The target is D,D-heptose 1,7-bisphosphate phosphatase from Rhodanobacteraceae.

Target sequence: MTGRRALFLDKDGVINVDHVYVCTPERTDFISGIFGLCRAATAHGYLNVVVTNQAGIARGYYAERDFLSYMDWVRDEFRKHGAQLDAVYHCPHHPRHGIGEYLRDCECRKPKPGMVLAAQRELGVDLAGSLLLGDKPSDLEAGKAAGVGRCIEMRVVQNGGFARPCLDSAAVQDVFHLLANQTR

Starting nanobody, numbered sequentially rather than by an antibody scheme: QVQLVESGGGSAQPGGSLRLSCAVSGSTFIIIRMGWFRQAPGKQRELVARINGLIGKINYADSVKGRFTISRDNGWNTVYLQSNSLKPEDSAVYYCNVQEARSRDDPPYDYWGQGTQVTVSS

Every structure and binding effect described here is predicted by computation rather than measured.

What happens if the nanobody's asparagine 52 changes to glycine and its aspartate 105 to serine? The modelled interface deteriorates sharply, leaving no reliable pose. Asn52, in CDR2, hydrogen-bonds to the backbone of the target's Tyr61, while Asp105, in CDR3, only grazes the target's Arg59 and His97. Glycine has no side chain to make that bond, a plausible cause, although the two replacements cannot be judged separately. The starting design remains the incumbent, the best so far, on which each new design is built.

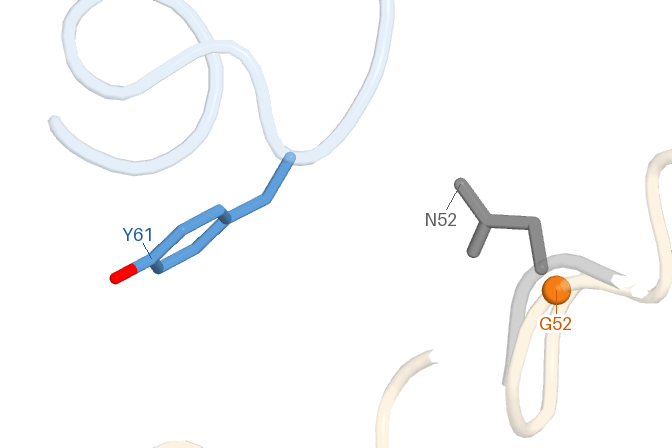
Asparagine 52 to glycine, laid onto the earlier pose beside Tyr61, with the old side chain gray, the new one orange and the target's residues blue. These views use one predicted model apiece and draw its polar contacts as dashes; some don't hold up in repeat predictions, and the text doesn't count them.

How does isoleucine 30 to valine fare in CDR1? It is predicted to be harmless, though no gain, and is not kept. Valine rests against the target's Val20 just as isoleucine does, so the extra carbon seems to contribute little.

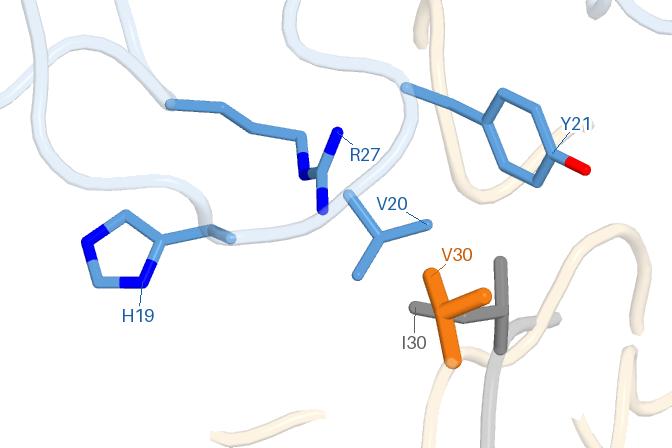
Isoleucine 30 to valine, near the target's His19, Val20, Tyr21 and Arg27.

What about arginine 104 to threonine, in CDR3? Predicted affinity stays about level, and the incumbent stands. Arginine forms a salt bridge with the target's Asp18 and lies against Val20. Threonine gives up both and meets Tyr21 instead, while the backbone hydrogen bond to Arg59 survives. Either the new contact compensates or the salt bridge is worth little, as is common where water competes for the charges.

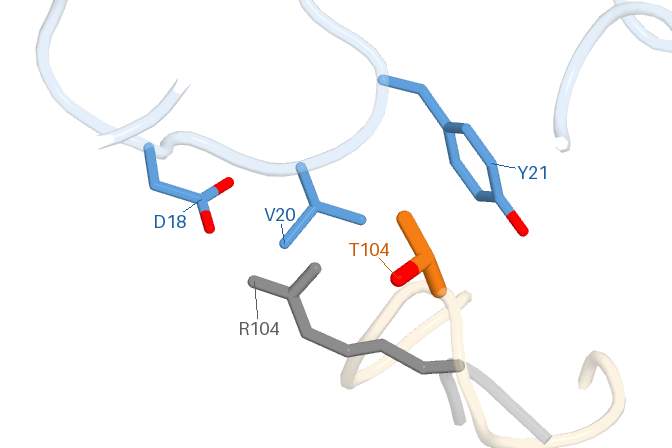
Arginine 104 to threonine, with the target's Asp18, Val20 and Tyr21.

Suppose alanine 101 goes to tyrosine and aspartate 106 to asparagine, both in CDR3: what follows? The design underperforms badly in silico and is dropped. Ala101 only brushes the target's Tyr61, whereas the tyrosine reaches Val20 and Tyr21. However, residue 106 loses its backbone hydrogen bond to the target's Arg59, and the nanobody's Leu54 and Arg104 lose touch with Tyr62 and Val20, respectively. The large ring may displace its neighbors, or the lost charge may unsettle the loop.

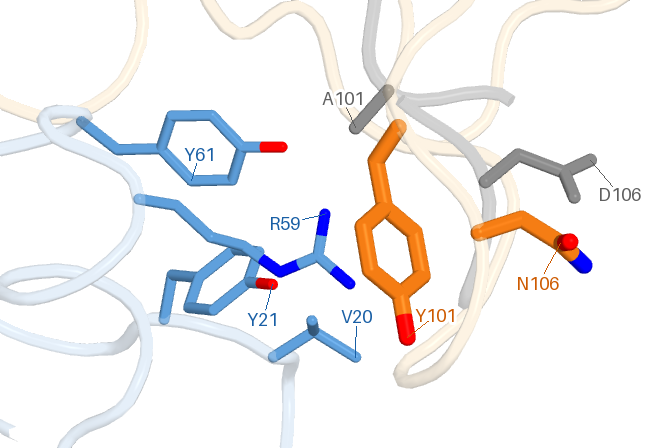
Alanine 101 to tyrosine and aspartate 106 to asparagine, with the target's Val20, Tyr21, Arg59 and Tyr61.

What comes of pairing isoleucine 30 to leucine with arginine 104 to lysine? The pair is expected to reduce affinity and is not adopted. Leucine extends the contact with the target's Val20 to Tyr21 and Arg27. Lysine keeps the Asp18 salt bridge and the backbone bond to Arg59, but leaves Val20 and puts its positive charge near the target's Lys136. Repulsion could contribute, though leucine may share responsibility.

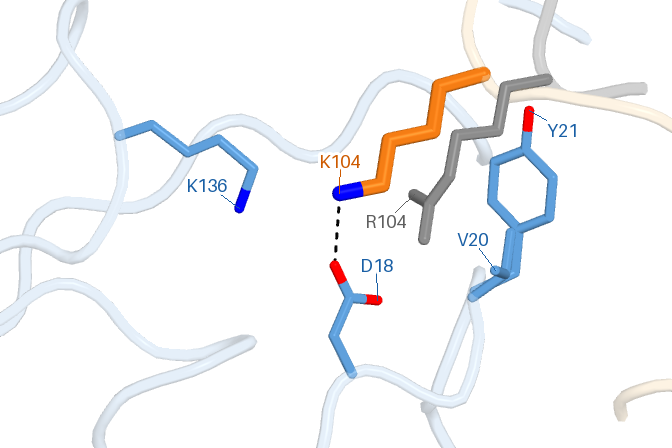
Arginine 104 to lysine, with the target's Asp18, Val20, Tyr21 and Lys136.

How does the nanobody respond to isoleucine 55 to glutamine together with aspartate 105 to alanine? It does far worse in silico, with no trustworthy pose, so neither is kept. Ile55, in CDR2, sits against the target's Thr24, a contact that flexible, polar glutamine may serve poorly. Yet Asp105 has now been replaced in two designs that lose their pose, so it could matter to CDR3 despite hardly touching the target.

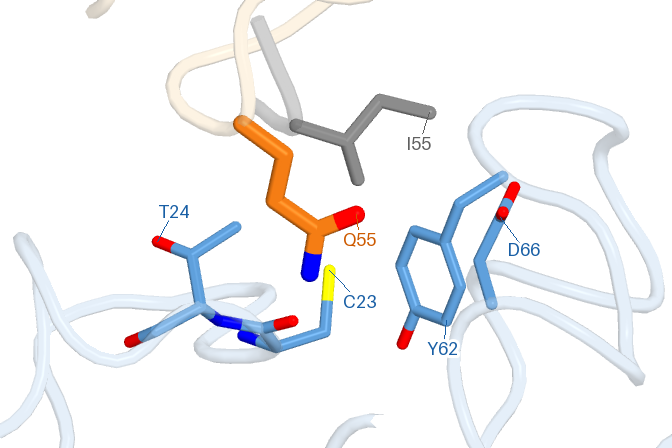
Isoleucine 55 to glutamine, laid onto the earlier pose near the target's Cys23, Thr24, Tyr62 and Asp66.

Does phenylalanine 29 to tyrosine, in CDR1, make a difference? Hardly any is predicted, and phenylalanine stays. Its ring leans on the target's Val20, while tyrosine finds no stable contact. The nanobody's Ile32 meanwhile picks up the target's Tyr21, which may offset the loss.

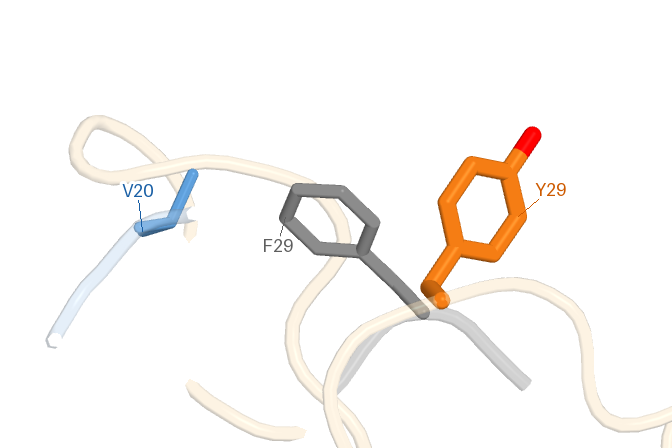
Phenylalanine 29 to tyrosine, beside the target's Val20.

What is the effect of isoleucine 32 to valine combined with arginine 104 to isoleucine? The combination is predicted to be harmful and is set aside. Valine, in CDR1, preserves the contact with the target's Tyr61. Isoleucine at 104 trades the target's Asp18 and Val20 for Tyr21 and Ala55, keeping the backbone bond to Arg59. Threonine makes a similar trade at no apparent cost, so the contacts do not readily explain this result.

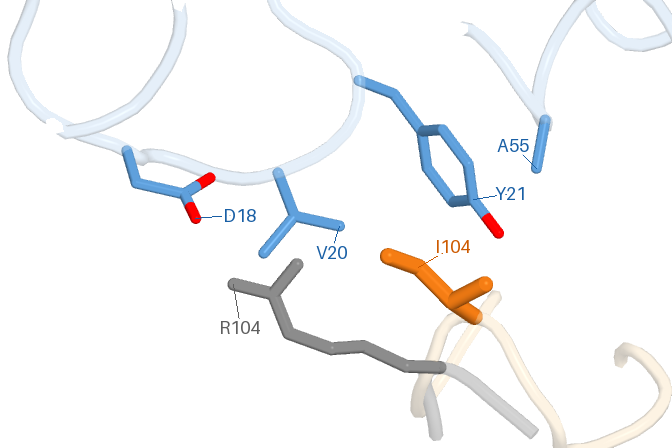
Arginine 104 to isoleucine, with the target's Asp18, Val20, Tyr21 and Ala55.

And leucine 54 to glutamate, in CDR2? This replacement is expected to reduce affinity drastically, and no dependable pose emerges. Leu54 nestles among the target's Tyr21, Tyr61 and Tyr62. Aromatic rings suit a hydrophobic partner, whereas a carboxylate would have to shed water with little in return. That probably explains the loss, and leucine is retained.

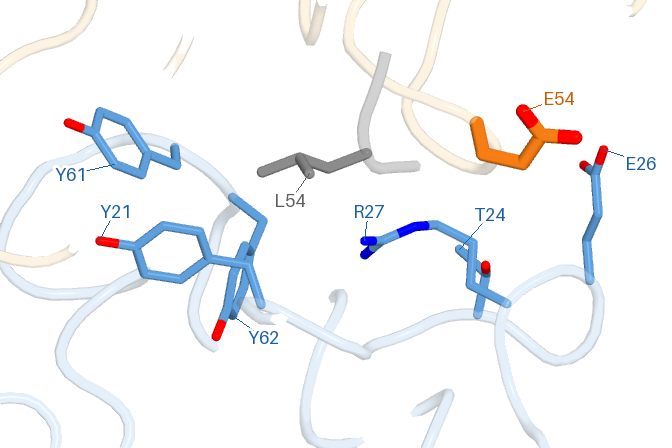
Leucine 54 to glutamate, laid onto the earlier pose near the target's Tyr21, Thr24, Glu26, Arg27, Tyr61 and Tyr62.

Where do isoleucine 55 to glutamate and aspartate 106 to leucine lead? The modelled interface deteriorates severely, and both are discarded. Neither new residue holds a lasting contact, so the packing against the target's Thr24 and the backbone bond to Arg59 disappear. The nanobody shifts: Phe29, Ile30 and Leu54 now meet the target's His19, Tyr21 and Gly60, respectively, but Ile30 leaves Val20, and Arg33 and Asn52 lose their hydrogen bonds to the backbone of the target's Gly60 and Tyr61. Either replacement could trigger the movement.

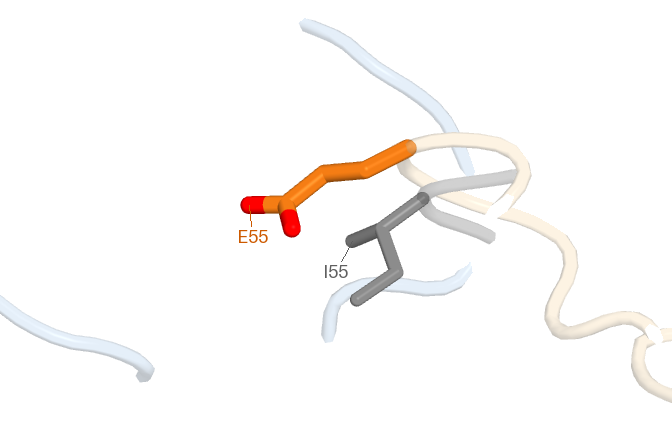
Isoleucine 55 to glutamate, with the old binder laid onto the new pose and no target residue close enough to draw.

What if isoleucine 30 to threonine accompanies arginine 104 to threonine? This design outperforms the incumbent in silico and takes its place, carrying both replacements forward. Thr30 exchanges packing against the target's Val20 for hydrogen bonds to Arg27 and the backbone of His19. Thr104 again swaps Asp18 and Val20 for Tyr21 while keeping the backbone bond to Arg59, and the nanobody's Ala101 also settles against Tyr21. Since Thr104 alone changes little, the gain points to Thr30, at least in this pairing. Threonine is shaped much like valine but carries a hydroxyl, which seems to suit the polar groups nearby.

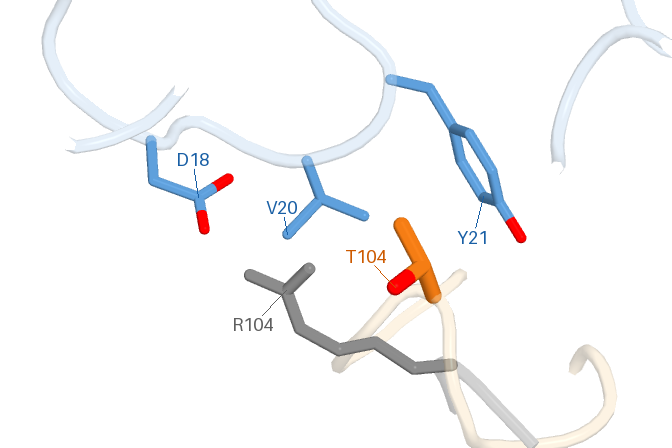
Arginine 104 to threonine, shown beside the target's Asp18, Val20 and Tyr21.

How do asparagine 52 to aspartate and proline 108 to phenylalanine fare together? They are predicted to be very harmful, yielding no credible pose, and the incumbent holds. Aspartate resembles asparagine in shape but lacks the amide that can donate a hydrogen bond to the backbone of the target's Tyr61. Pro108, in CDR3, only skims the target's Arg59 and Tyr61 in the incumbent, and a bulky ring might crowd them. Their separate effects are unknown.

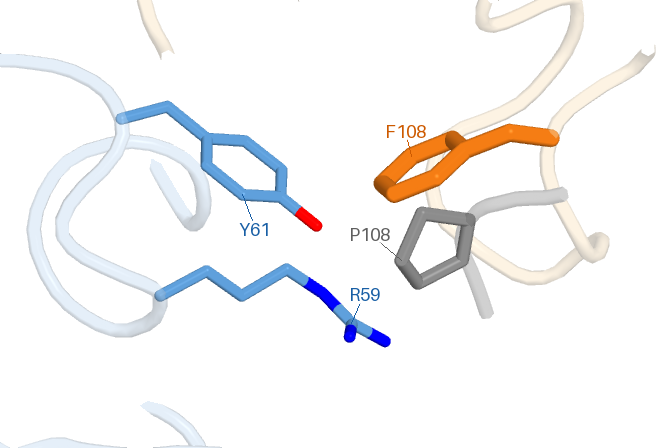
Proline 108 to phenylalanine, with the target's Arg59 and Tyr61.

What does arginine 33 to tyrosine do in CDR1? It is expected to enhance affinity, and this design becomes the incumbent. Arginine hydrogen-bonds to the backbone of the target's Gly60 and lies against Tyr61, while tyrosine keeps only the Tyr61 contact. A hydrogen bond is therefore lost in a favorable change. Perhaps a rigid aromatic ring complements Tyr61 better than a flexible, charged chain that is costly to pull out of water.

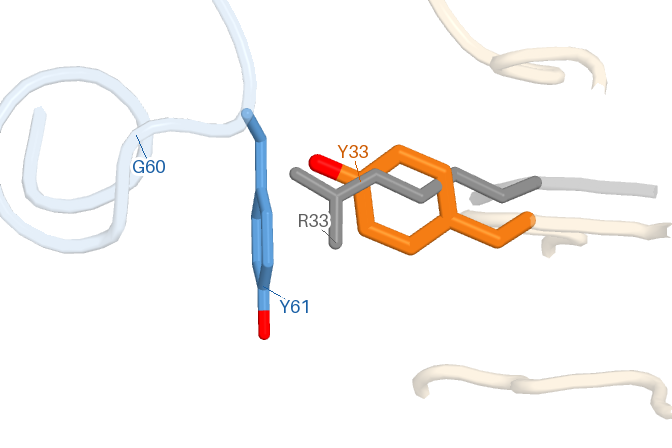
Arginine 33 to tyrosine, with the target's Gly60 and Tyr61.

Does proline 108 to threonine matter? The modelled interface is about as good as before, and proline stays. Threonine loses the faint contact with the target's Arg59 and only grazes Tyr61. Elsewhere, the nanobody's Thr30 gains the target's Val20, and Ile32 takes over from Ala101 against Tyr21. Proline's ring appears dispensable at this peripheral position.

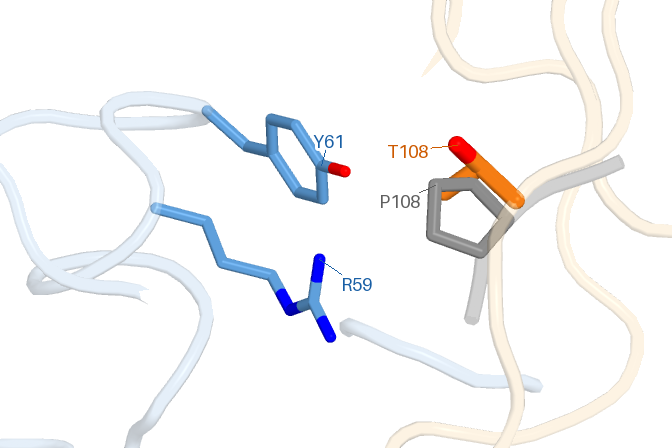
Proline 108 to threonine, with the target's Arg59 and Tyr61.

What happens on changing threonine 104 to leucine? The design underperforms in silico, so threonine is kept. Leucine retains the contact with the target's Tyr21 and adds Val20, so the contacts alone do not explain the decline. Isoleucine here is also part of a poorer design, while arginine and threonine do equally well, suggesting that the site may disfavor purely hydrophobic side chains.

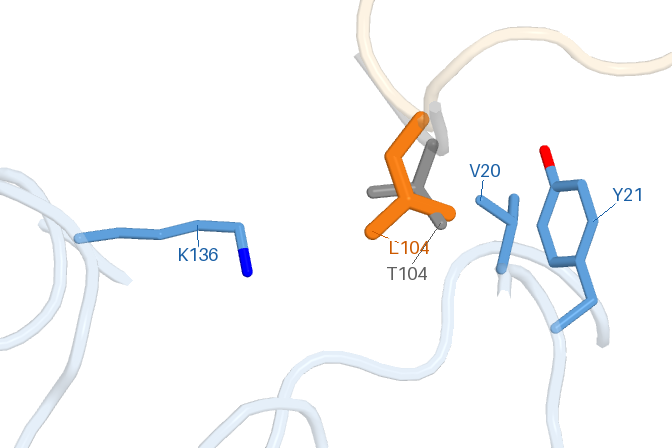
Threonine 104 to leucine, with the target's Val20, Tyr21 and Lys136.

How does asparagine 52 to tyrosine turn out? Predicted affinity falls steeply, and asparagine stays. The hydrogen bond to the backbone of the target's Tyr61 vanishes, and the new ring finds no consistent partner. The nanobody's Tyr33 also loses Tyr61, and Ile55 loses Thr24. Thr30 gains packing and a hydrogen bond with the target's Val20, and Ile32 reaches Tyr21, but these evidently do not compensate. This single replacement supports what the glycine and aspartate designs only suggest: a small amide at 52 probably helps hold the interface in register.

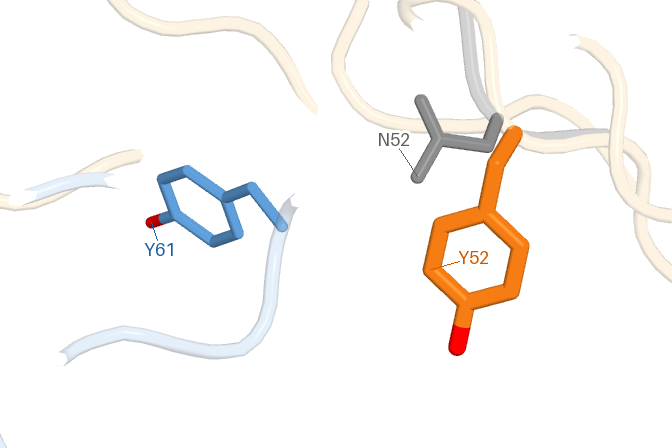
Asparagine 52 to tyrosine, beside the target's Tyr61.

What about glutamine 99 to phenylalanine, in CDR3? It is predicted to be harmless but brings no clear benefit, and is not adopted. Phenylalanine turns a glancing contact with the target's Tyr61 into real packing, while the nanobody's Ile32 again replaces Ala101 against Tyr21. With Ile32, Tyr33 and Leu54 already around Tyr61, another partner may add little.

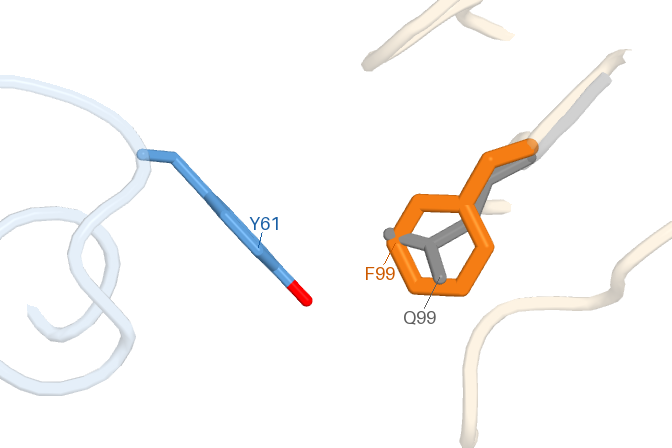
Glutamine 99 to phenylalanine, beside the target's Tyr61.

What results from leucine 54 to glutamate alongside arginine 102 to threonine? The modelled interface deteriorates greatly, with no convincing pose, and neither is retained. In the incumbent, Leu54 lies against the target's Tyr21 and Tyr61, while Arg102, in CDR3, scarcely reaches Val20. Glutamate at 54 has the same effect alone in the starting design, so it is the likely cause, and little can be learned about position 102.

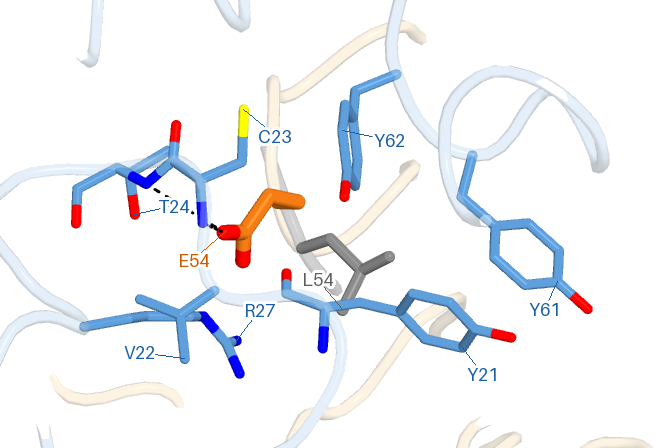
Leucine 54 to glutamate, with the target's Tyr21, Val22, Cys23, Thr24, Arg27, Tyr61 and Tyr62.

The best design overall carries isoleucine 30 to threonine, arginine 33 to tyrosine and arginine 104 to threonine. It far outperforms the starting nanobody in silico, and its interface is predicted with confidence.

Its sequence is: QVQLVESGGGSAQPGGSLRLSCAVSGSTFTIIYMGWFRQAPGKQRELVARINGLIGKINYADSVKGRFTISRDNGWNTVYLQSNSLKPEDSAVYYCNVQEARSTDDPPYDYWGQGTQVTVSS

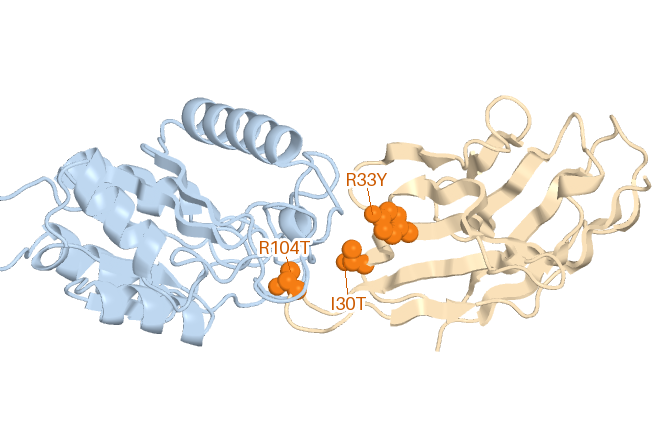
The whole final complex, with the target pale blue, the nanobody pale orange and the side chains that differ from the start as orange spheres.

The predictions favor a binder built around the target's loop residues Tyr21 and Tyr61. On the nanobody, that means hydrophobic leucine at 54 touching both rings, and asparagine at 52 hydrogen-bonding to the Tyr61 backbone, the two positions where single replacements are most damaging. Isoleucine at 32 and aromatic tyrosine at 33 cover Tyr61, small alanine at 101 and threonine at 104 meet Tyr21, and isoleucine at 55 rests on Thr24. At 30, the predictions prefer a small hydroxyl-bearing side chain that can bond to the target's His19 backbone. Positions 29, 99 and 108 tolerate the single replacements tried.

They disfavor a negative charge at 54, loss of the amide at 52 and leucine at 104. Polar residues at 55, a large ring at 101 and replacement of Asp105 or Asp106 also look risky, although that evidence comes only from paired changes. Added contacts do not reliably raise predicted affinity on this target, where the chemical fit of each side chain appears to count for more.